Fitting a minibinder to a Streptomyces anti-sigma factor antagonist

This site on a Streptomyces anti-sigma factor antagonist poses two chemical problems at once. Its helices offer largely nonpolar surface, while its loops mix aromatic rings with acidic groups. A binder must cover the greasy parts without stranding those charges away from water. All complexes here are modelled, and all binding outcomes are predicted from them rather than measured.

Target sequence: MPSARSEAYGNAYAYVVDGFTVIELHGEIDLVTAARAGPLLDAALTCPAPRVIVDLRPTAFFDCSALTLLCRSRRRALENDGRFALVCARPWHLRILRTAGLSTLLHPQATVEAVLGGGLLHPGA

Starting binder, 65 residues: MNPAIAMLLANVLAYSRRPGSGARREALEELWDEAEREYLASGGSEEESQEALEEIFELLERELN

Structure prediction before any mutation:
């Protein structure tokens, strides 16, 4: 359990580590629950040079509404001169990302630590 | 491959493993309607997209029967 969790909104939980806001999406993320996570993501993405990690490890299920949310969040972070990373480790979830053609764009990392330790959004193998 | 068709296939795969509920069948039926619209709109010209649509219909038939 993250010891630094500071906010919850619907099924989204946020905490800060090393200047990144980490947003965990819990449970099932469909059209309705993705929309409920929006205000928390909006808060993290509207600051100058936002540094955001979305963590899908606590996610049980997600559909294309979640994928759309991720792509929009990445675009917003980059448009504001920020950084975006995705943590996604379950093989089935990675297959869904690959099938959607989003693996290169979203470049999922196995853990939050891998994102922080690499300093880049695309650490090597 | 057409990005809309890729997203549709990904969505069908996601729902194929959603735990059984009434909402699952409704979602799969909506995905069937979407697949038909994409099939008609695509004209069937791109090979990868056609293969993906065939897989979509096969998966949906299996899940709805």

The binder's first helix lies across the site. Its A6, L9 and A10 cover the target's T99 and A100, its M7 and N11 meet C64, and its L13 and R17 rest on W92. Its A14, Y15 and R18 face the target's loops. Every replacement below is in the binder, and each round starts from the best design so far.

Round 1. In silico, the A6L+A10I+L13A variant's affinity falls far below that of the starting design. No reliable pose emerges. The two alanines sit against the target's A100, where larger side chains may not fit, while shortening L13 would uncover W92 and T99. Any of the three could be responsible.

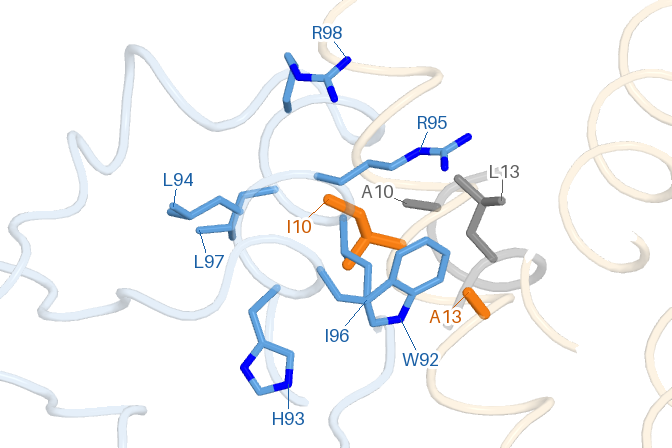
A10I and L13A on the earlier pose near target W92, R95 and I96, with old side chains gray, new ones orange and target residues blue. These views use one predicted model apiece and draw its polar contacts as dashes; a bond that most other predictions lack is treated as absent in the text.

Round 2. Upon M7L+Y15L+R18M, the complex is predicted to form far less readily. Its arrangement becomes uncertain. Leucine cannot reproduce Y15's hydrogen bond to the target's D63, and methionine lacks the charge that pairs R18 with the target's E28 and D30. Branching at position 7 may also disturb packing on the target's C64 and L67.

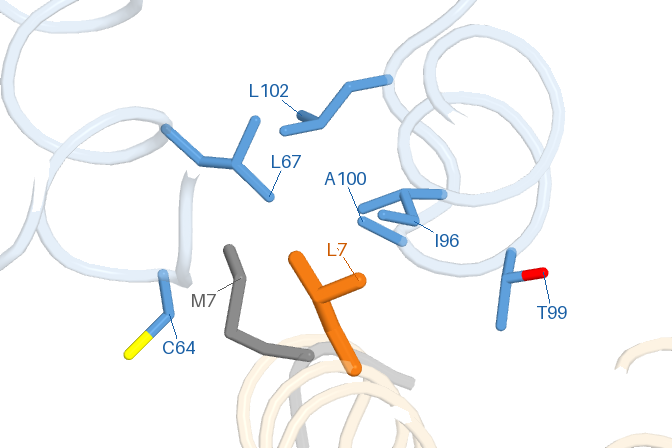
M7L on the earlier pose, with target C64, L67 and L102.

Round 3. The computed outcome of M7F+A14P+R18Y is a large loss of binding. With no trustworthy pose, the cause is open. A rigid ring replaces flexible M7, proline may distort the helix beside the target's F61, and R18's salt bridges are no longer possible.

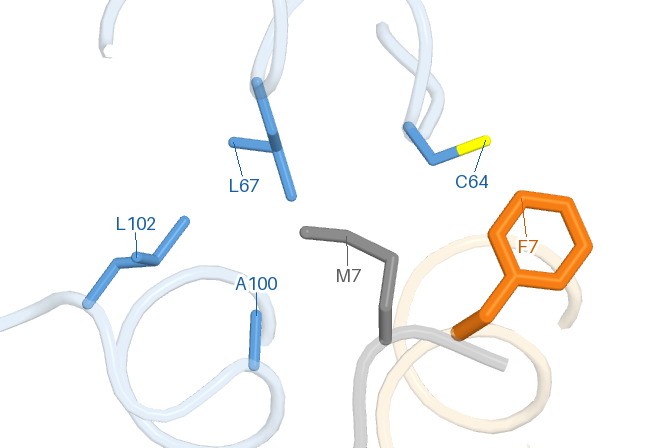
M7F on the earlier pose, with target C64, L67 and A100.

Round 4. The A6V+A10L+L13V+R17K variant's affinity is estimated to be much lower than the starting design's. The model cannot place it confidently. Both alanines facing the target's A100 grow again, while the side chains on its W92 shrink. Lysine keeps R17's charge but lacks the flat guanidinium group that can lie against an aromatic ring.

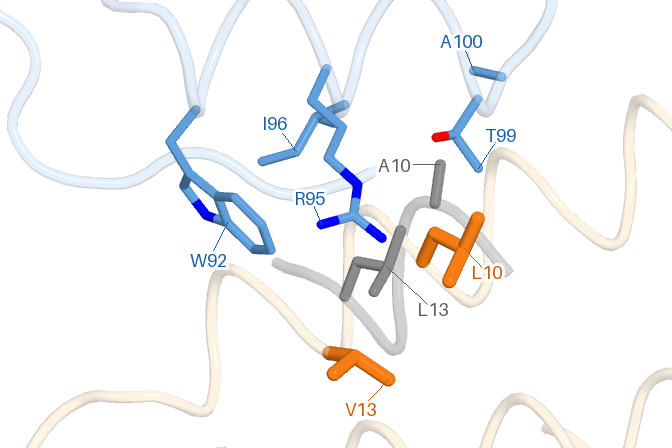
A10L and L13V on the earlier pose, with target W92, T99 and A100.

Round 5. The model says L31M weakens the interface. Neither side chain at this position in the second helix makes steady target contact. The binder's A14 gains packing against the target's I96, which suggests a small shift but does not explain the loss.

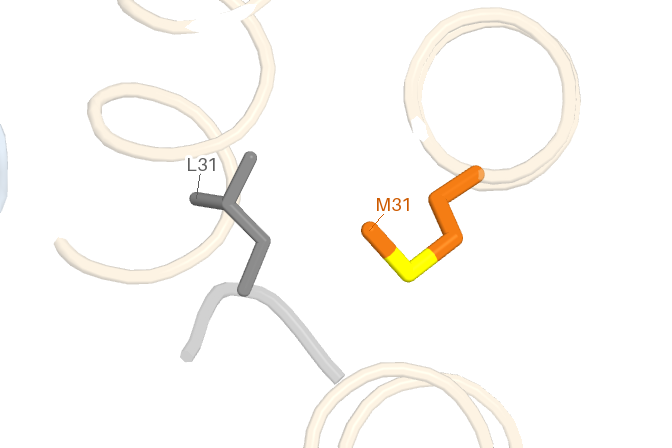
L31M, with the old binder laid onto the new pose and no target residue close enough to draw.

Round 6. In silico, affinity drops sharply with N11S+L13V+E55R. The pose is unreliable. N11 packs on the target's C64 and hydrogen-bonds to its backbone, which serine may be too short to reach. Valine offers less surface to the target's W92, while E55, in the third helix, has no steady contact to lose.

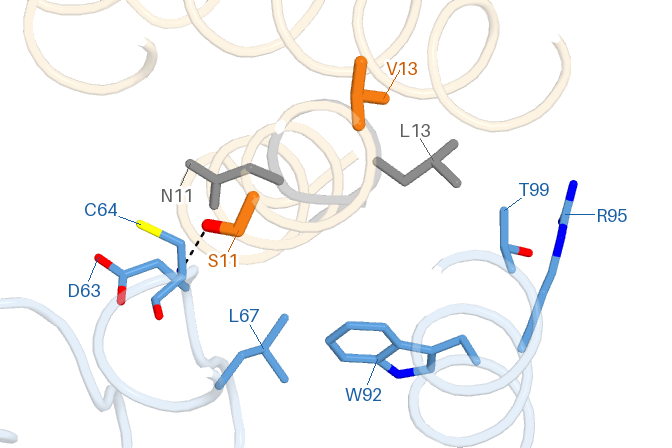
N11S and L13V, with target C64, W92 and T99.

Round 7. Upon A14L, the modelled complex forms much less readily. No dependable pose remains. A14 tucks its methyl group against the target's F61, and since this replacement stands alone, a reasonable inference is that there is too little room for leucine.

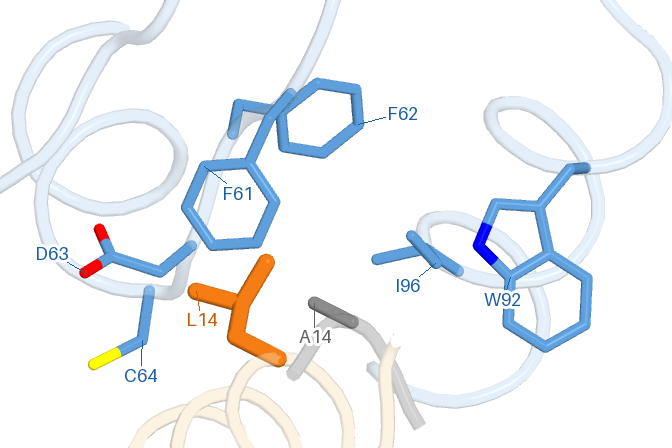
A14L on the earlier pose, with target F61, F62 and I96.

Round 8. The predicted outcome of E46D is a gain in binding, and it is carried forward. This loop position has no steady target contact before or after. Aspartate keeps the charge on a shorter side chain and might settle the turn into the third helix, but the contacts offer no explanation.

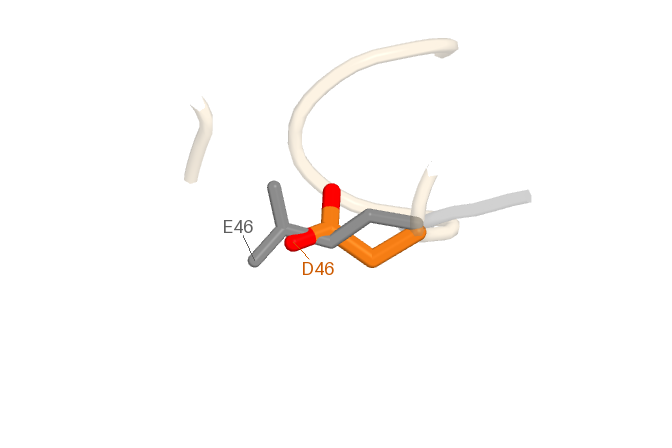
E46D, with no target residue near enough to show.

Round 9. The L13I+S16D+R17V+R18F variant's affinity is estimated to be far below that of the best design so far. Its placement is uncertain. The binder's L13 and R17 pack on the target's W92, and S16 grazes it, so that whole patch changes at once. Phenylalanine at 18 also gives up the salt bridges.

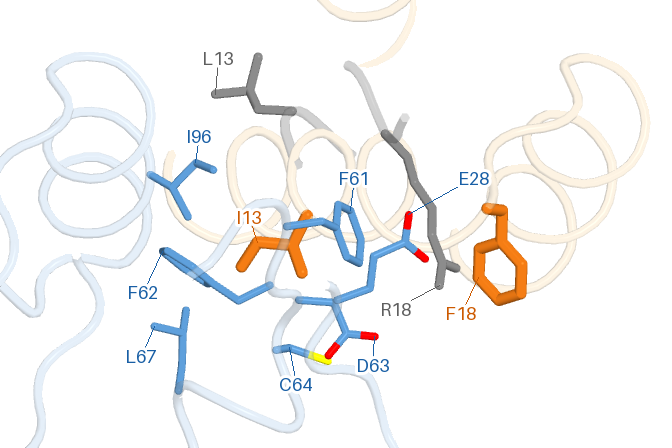
L13I and R18F on the earlier pose, with target E28, F61 and I96.

Round 10. The model says E38L leaves the interface essentially intact. Neither glutamate nor leucine at this spot in the second helix steadily touches the target, so the added nonpolar surface has no partner there. E38 stays.

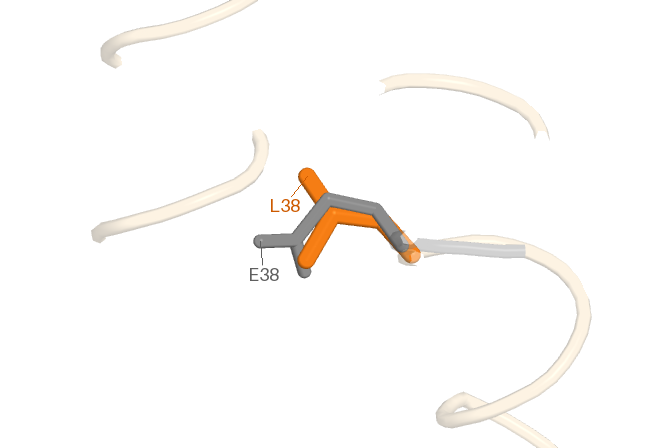
E38L, with no target residue within drawing range.

Round 11. In silico, the A23R variant's affinity is on par with the best design so far. Although the site has acidic residues, arginine here, early in the second helix, makes no more steady contact than alanine does. It is not kept.

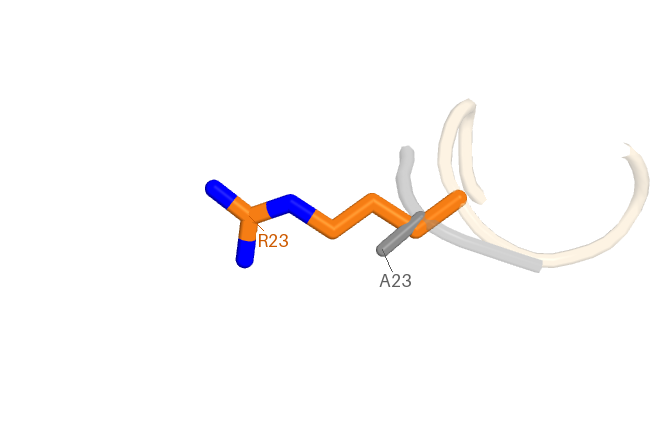
A23R, with no target residue close enough to appear.

Round 12. Upon R18I, the complex is predicted to form far less readily. R18, in the loop just past the first helix, packs on the target's F61 and forms salt bridges with its E28 and D30. Isoleucine keeps the packing but loses the bridges. This points to charge pairing as what matters, consistent with the losses in all the earlier variants that put an uncharged residue here.

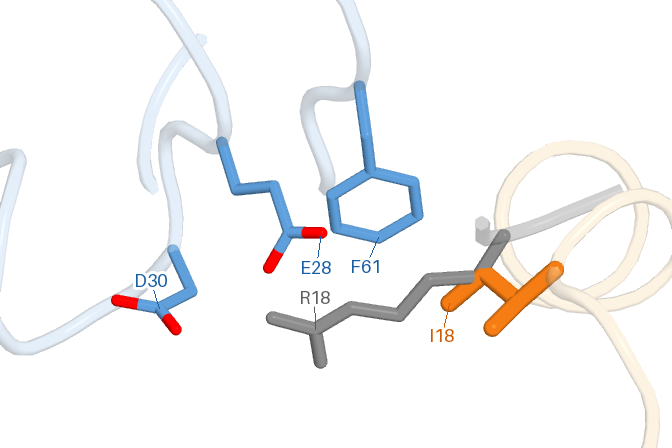
R18I, with target E28, D30 and F61.

Round 13. The computed outcome of L9N+A10L+S16L+R17K is a large loss of binding. There is no confident pose to inspect. Asparagine makes L9's contact with the target's T99 polar, leucine may crowd the space A10 occupies by T99 and A100, and two neighbors of the target's W92 change. Their effects cannot be separated.

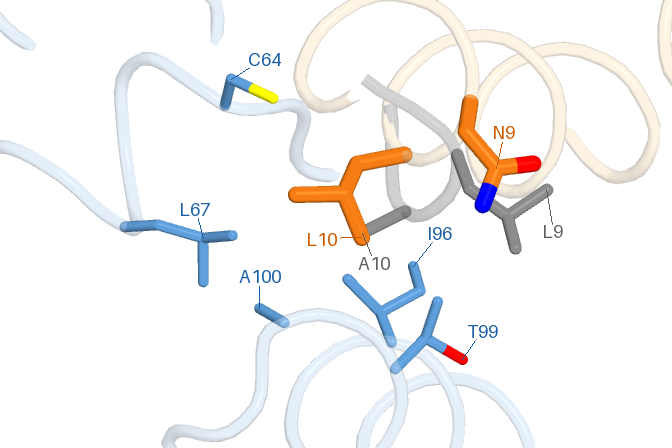
A10L and L9N on the earlier pose, with target I96, T99 and A100.

Round 14. The G22E+W32R+L40D+L53M variant's affinity is estimated to be higher than that of the best design so far, so all four are carried forward. They lie in the second and third helices, without steady target contact before or after. Trading tryptophan and leucine for charged residues may suit the binder's own fold, but no single replacement can be credited.

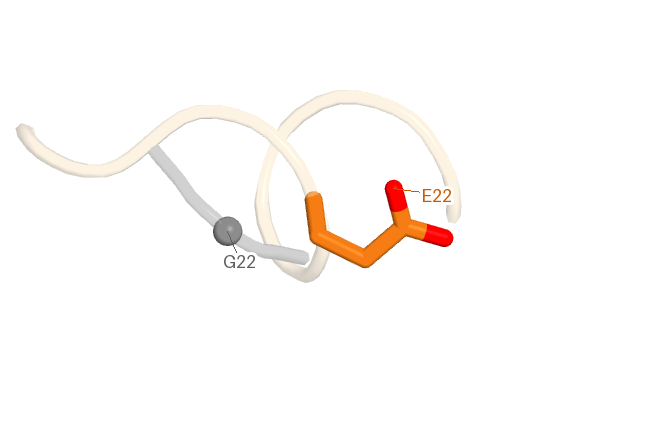
G22E, with no target residue in drawing range.

Round 15. The model says L31M+G44Q+E63L strengthens the interface, and all three are kept. These positions, in the second helix, the following loop and the third helix, make no steady target contact in either form, so the effect is presumably indirect. L31M alone was unfavorable in round 5. Here it may be helped by its new background or simply outweighed by its companions.

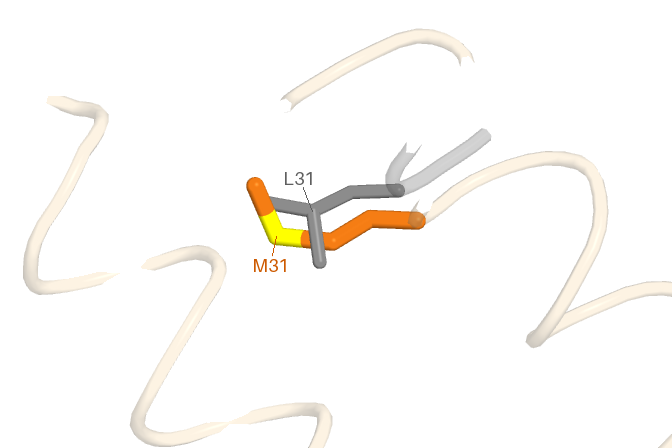
L31M, with no target residue near enough to draw.

Round 16. In silico, affinity declines steeply with A14K. The model finds no convincing pose. In the best design so far, A14 only brushes the target's F61, F62, D63 and I96. Lysine might seem a partner for D63, but like leucine it probably needs more room than this recess offers.

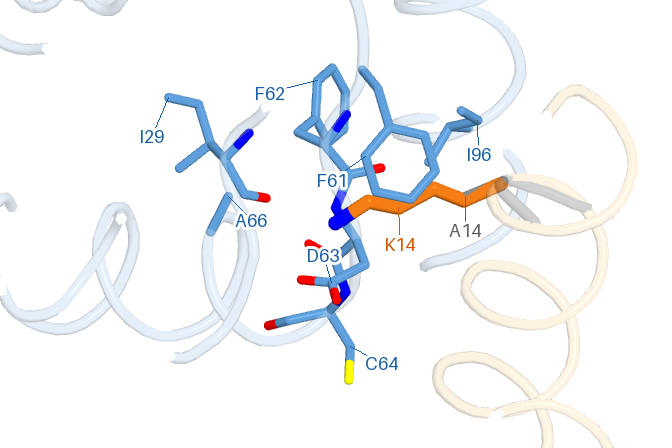
A14K on the earlier pose, with target F61, F62, D63 and I96.

Round 17. Upon L13Y, the modelled complex forms about as readily as before. Tyrosine preserves leucine's packing on the target's W92 and T99 and also reaches R95. The position evidently has room for a ring, but the extra contact brings no predicted gain, so L13 stays.

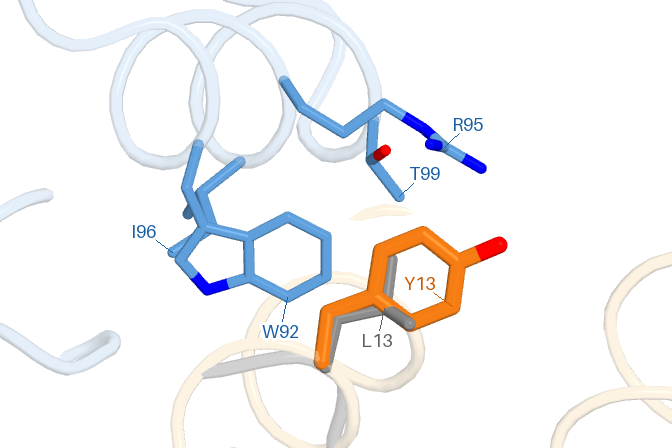
L13Y, with target W92, R95 and T99.

Round 18. The predicted outcome of A6Y+Y15Q+E55Y is a large loss of binding. The pose is again uncertain. A bulky ring replaces the methyl group facing the target's A100, while glutamine, though able to hydrogen-bond, cannot match Y15's aromatic packing on F61. E55 has no steady contact to give up, but its replacement cannot be cleared of blame.

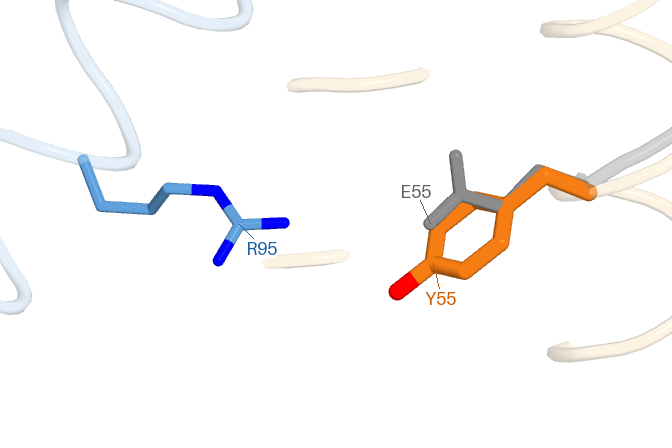
E55Y on the earlier pose, with target R95.

The best design overall comes from round 15 and carries G22E+L31M+W32R+L40D+G44Q+E46D+L53M+E63L. Its predicted binding is far better than the starting design's, and its interface is modelled with confidence, although none of these replacements steadily touches the target.

Final binder: MNPAIAMLLANVLAYSRRPGSEARREALEEMRDEAEREYDASGQSDEESQEAMEEIFELLERLLN

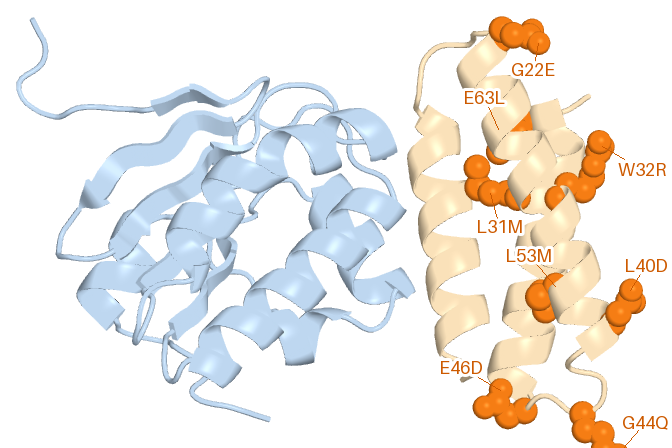
The final complex, with the target pale blue, the binder pale orange and side chains that differ from the start as orange spheres.

For this target, the predictions favor keeping the binder's first helix and the loop after it as they are. The clearest preferences come from single replacements: arginine at 18 to pair with the target's E28 and D30, and a small residue at 14 beside its F61. Position 13 accepts leucine or tyrosine against the target's W92 and T99.

The other preferences rest on contacts and combined replacements, so they are less certain. They are alanines at 6 and 10 against the target's A100, leucine at 9 on T99, methionine at 7 on C64 and L67, asparagine at 11 for the C64 backbone, tyrosine at 15 for F61 and D63, and arginine at 17 on W92.

The predictions argue against adding bulk where alanines meet the target, removing the charge at 18, or changing several contact residues at once. The computed gains all come from the binder's supporting helices and the loop between them.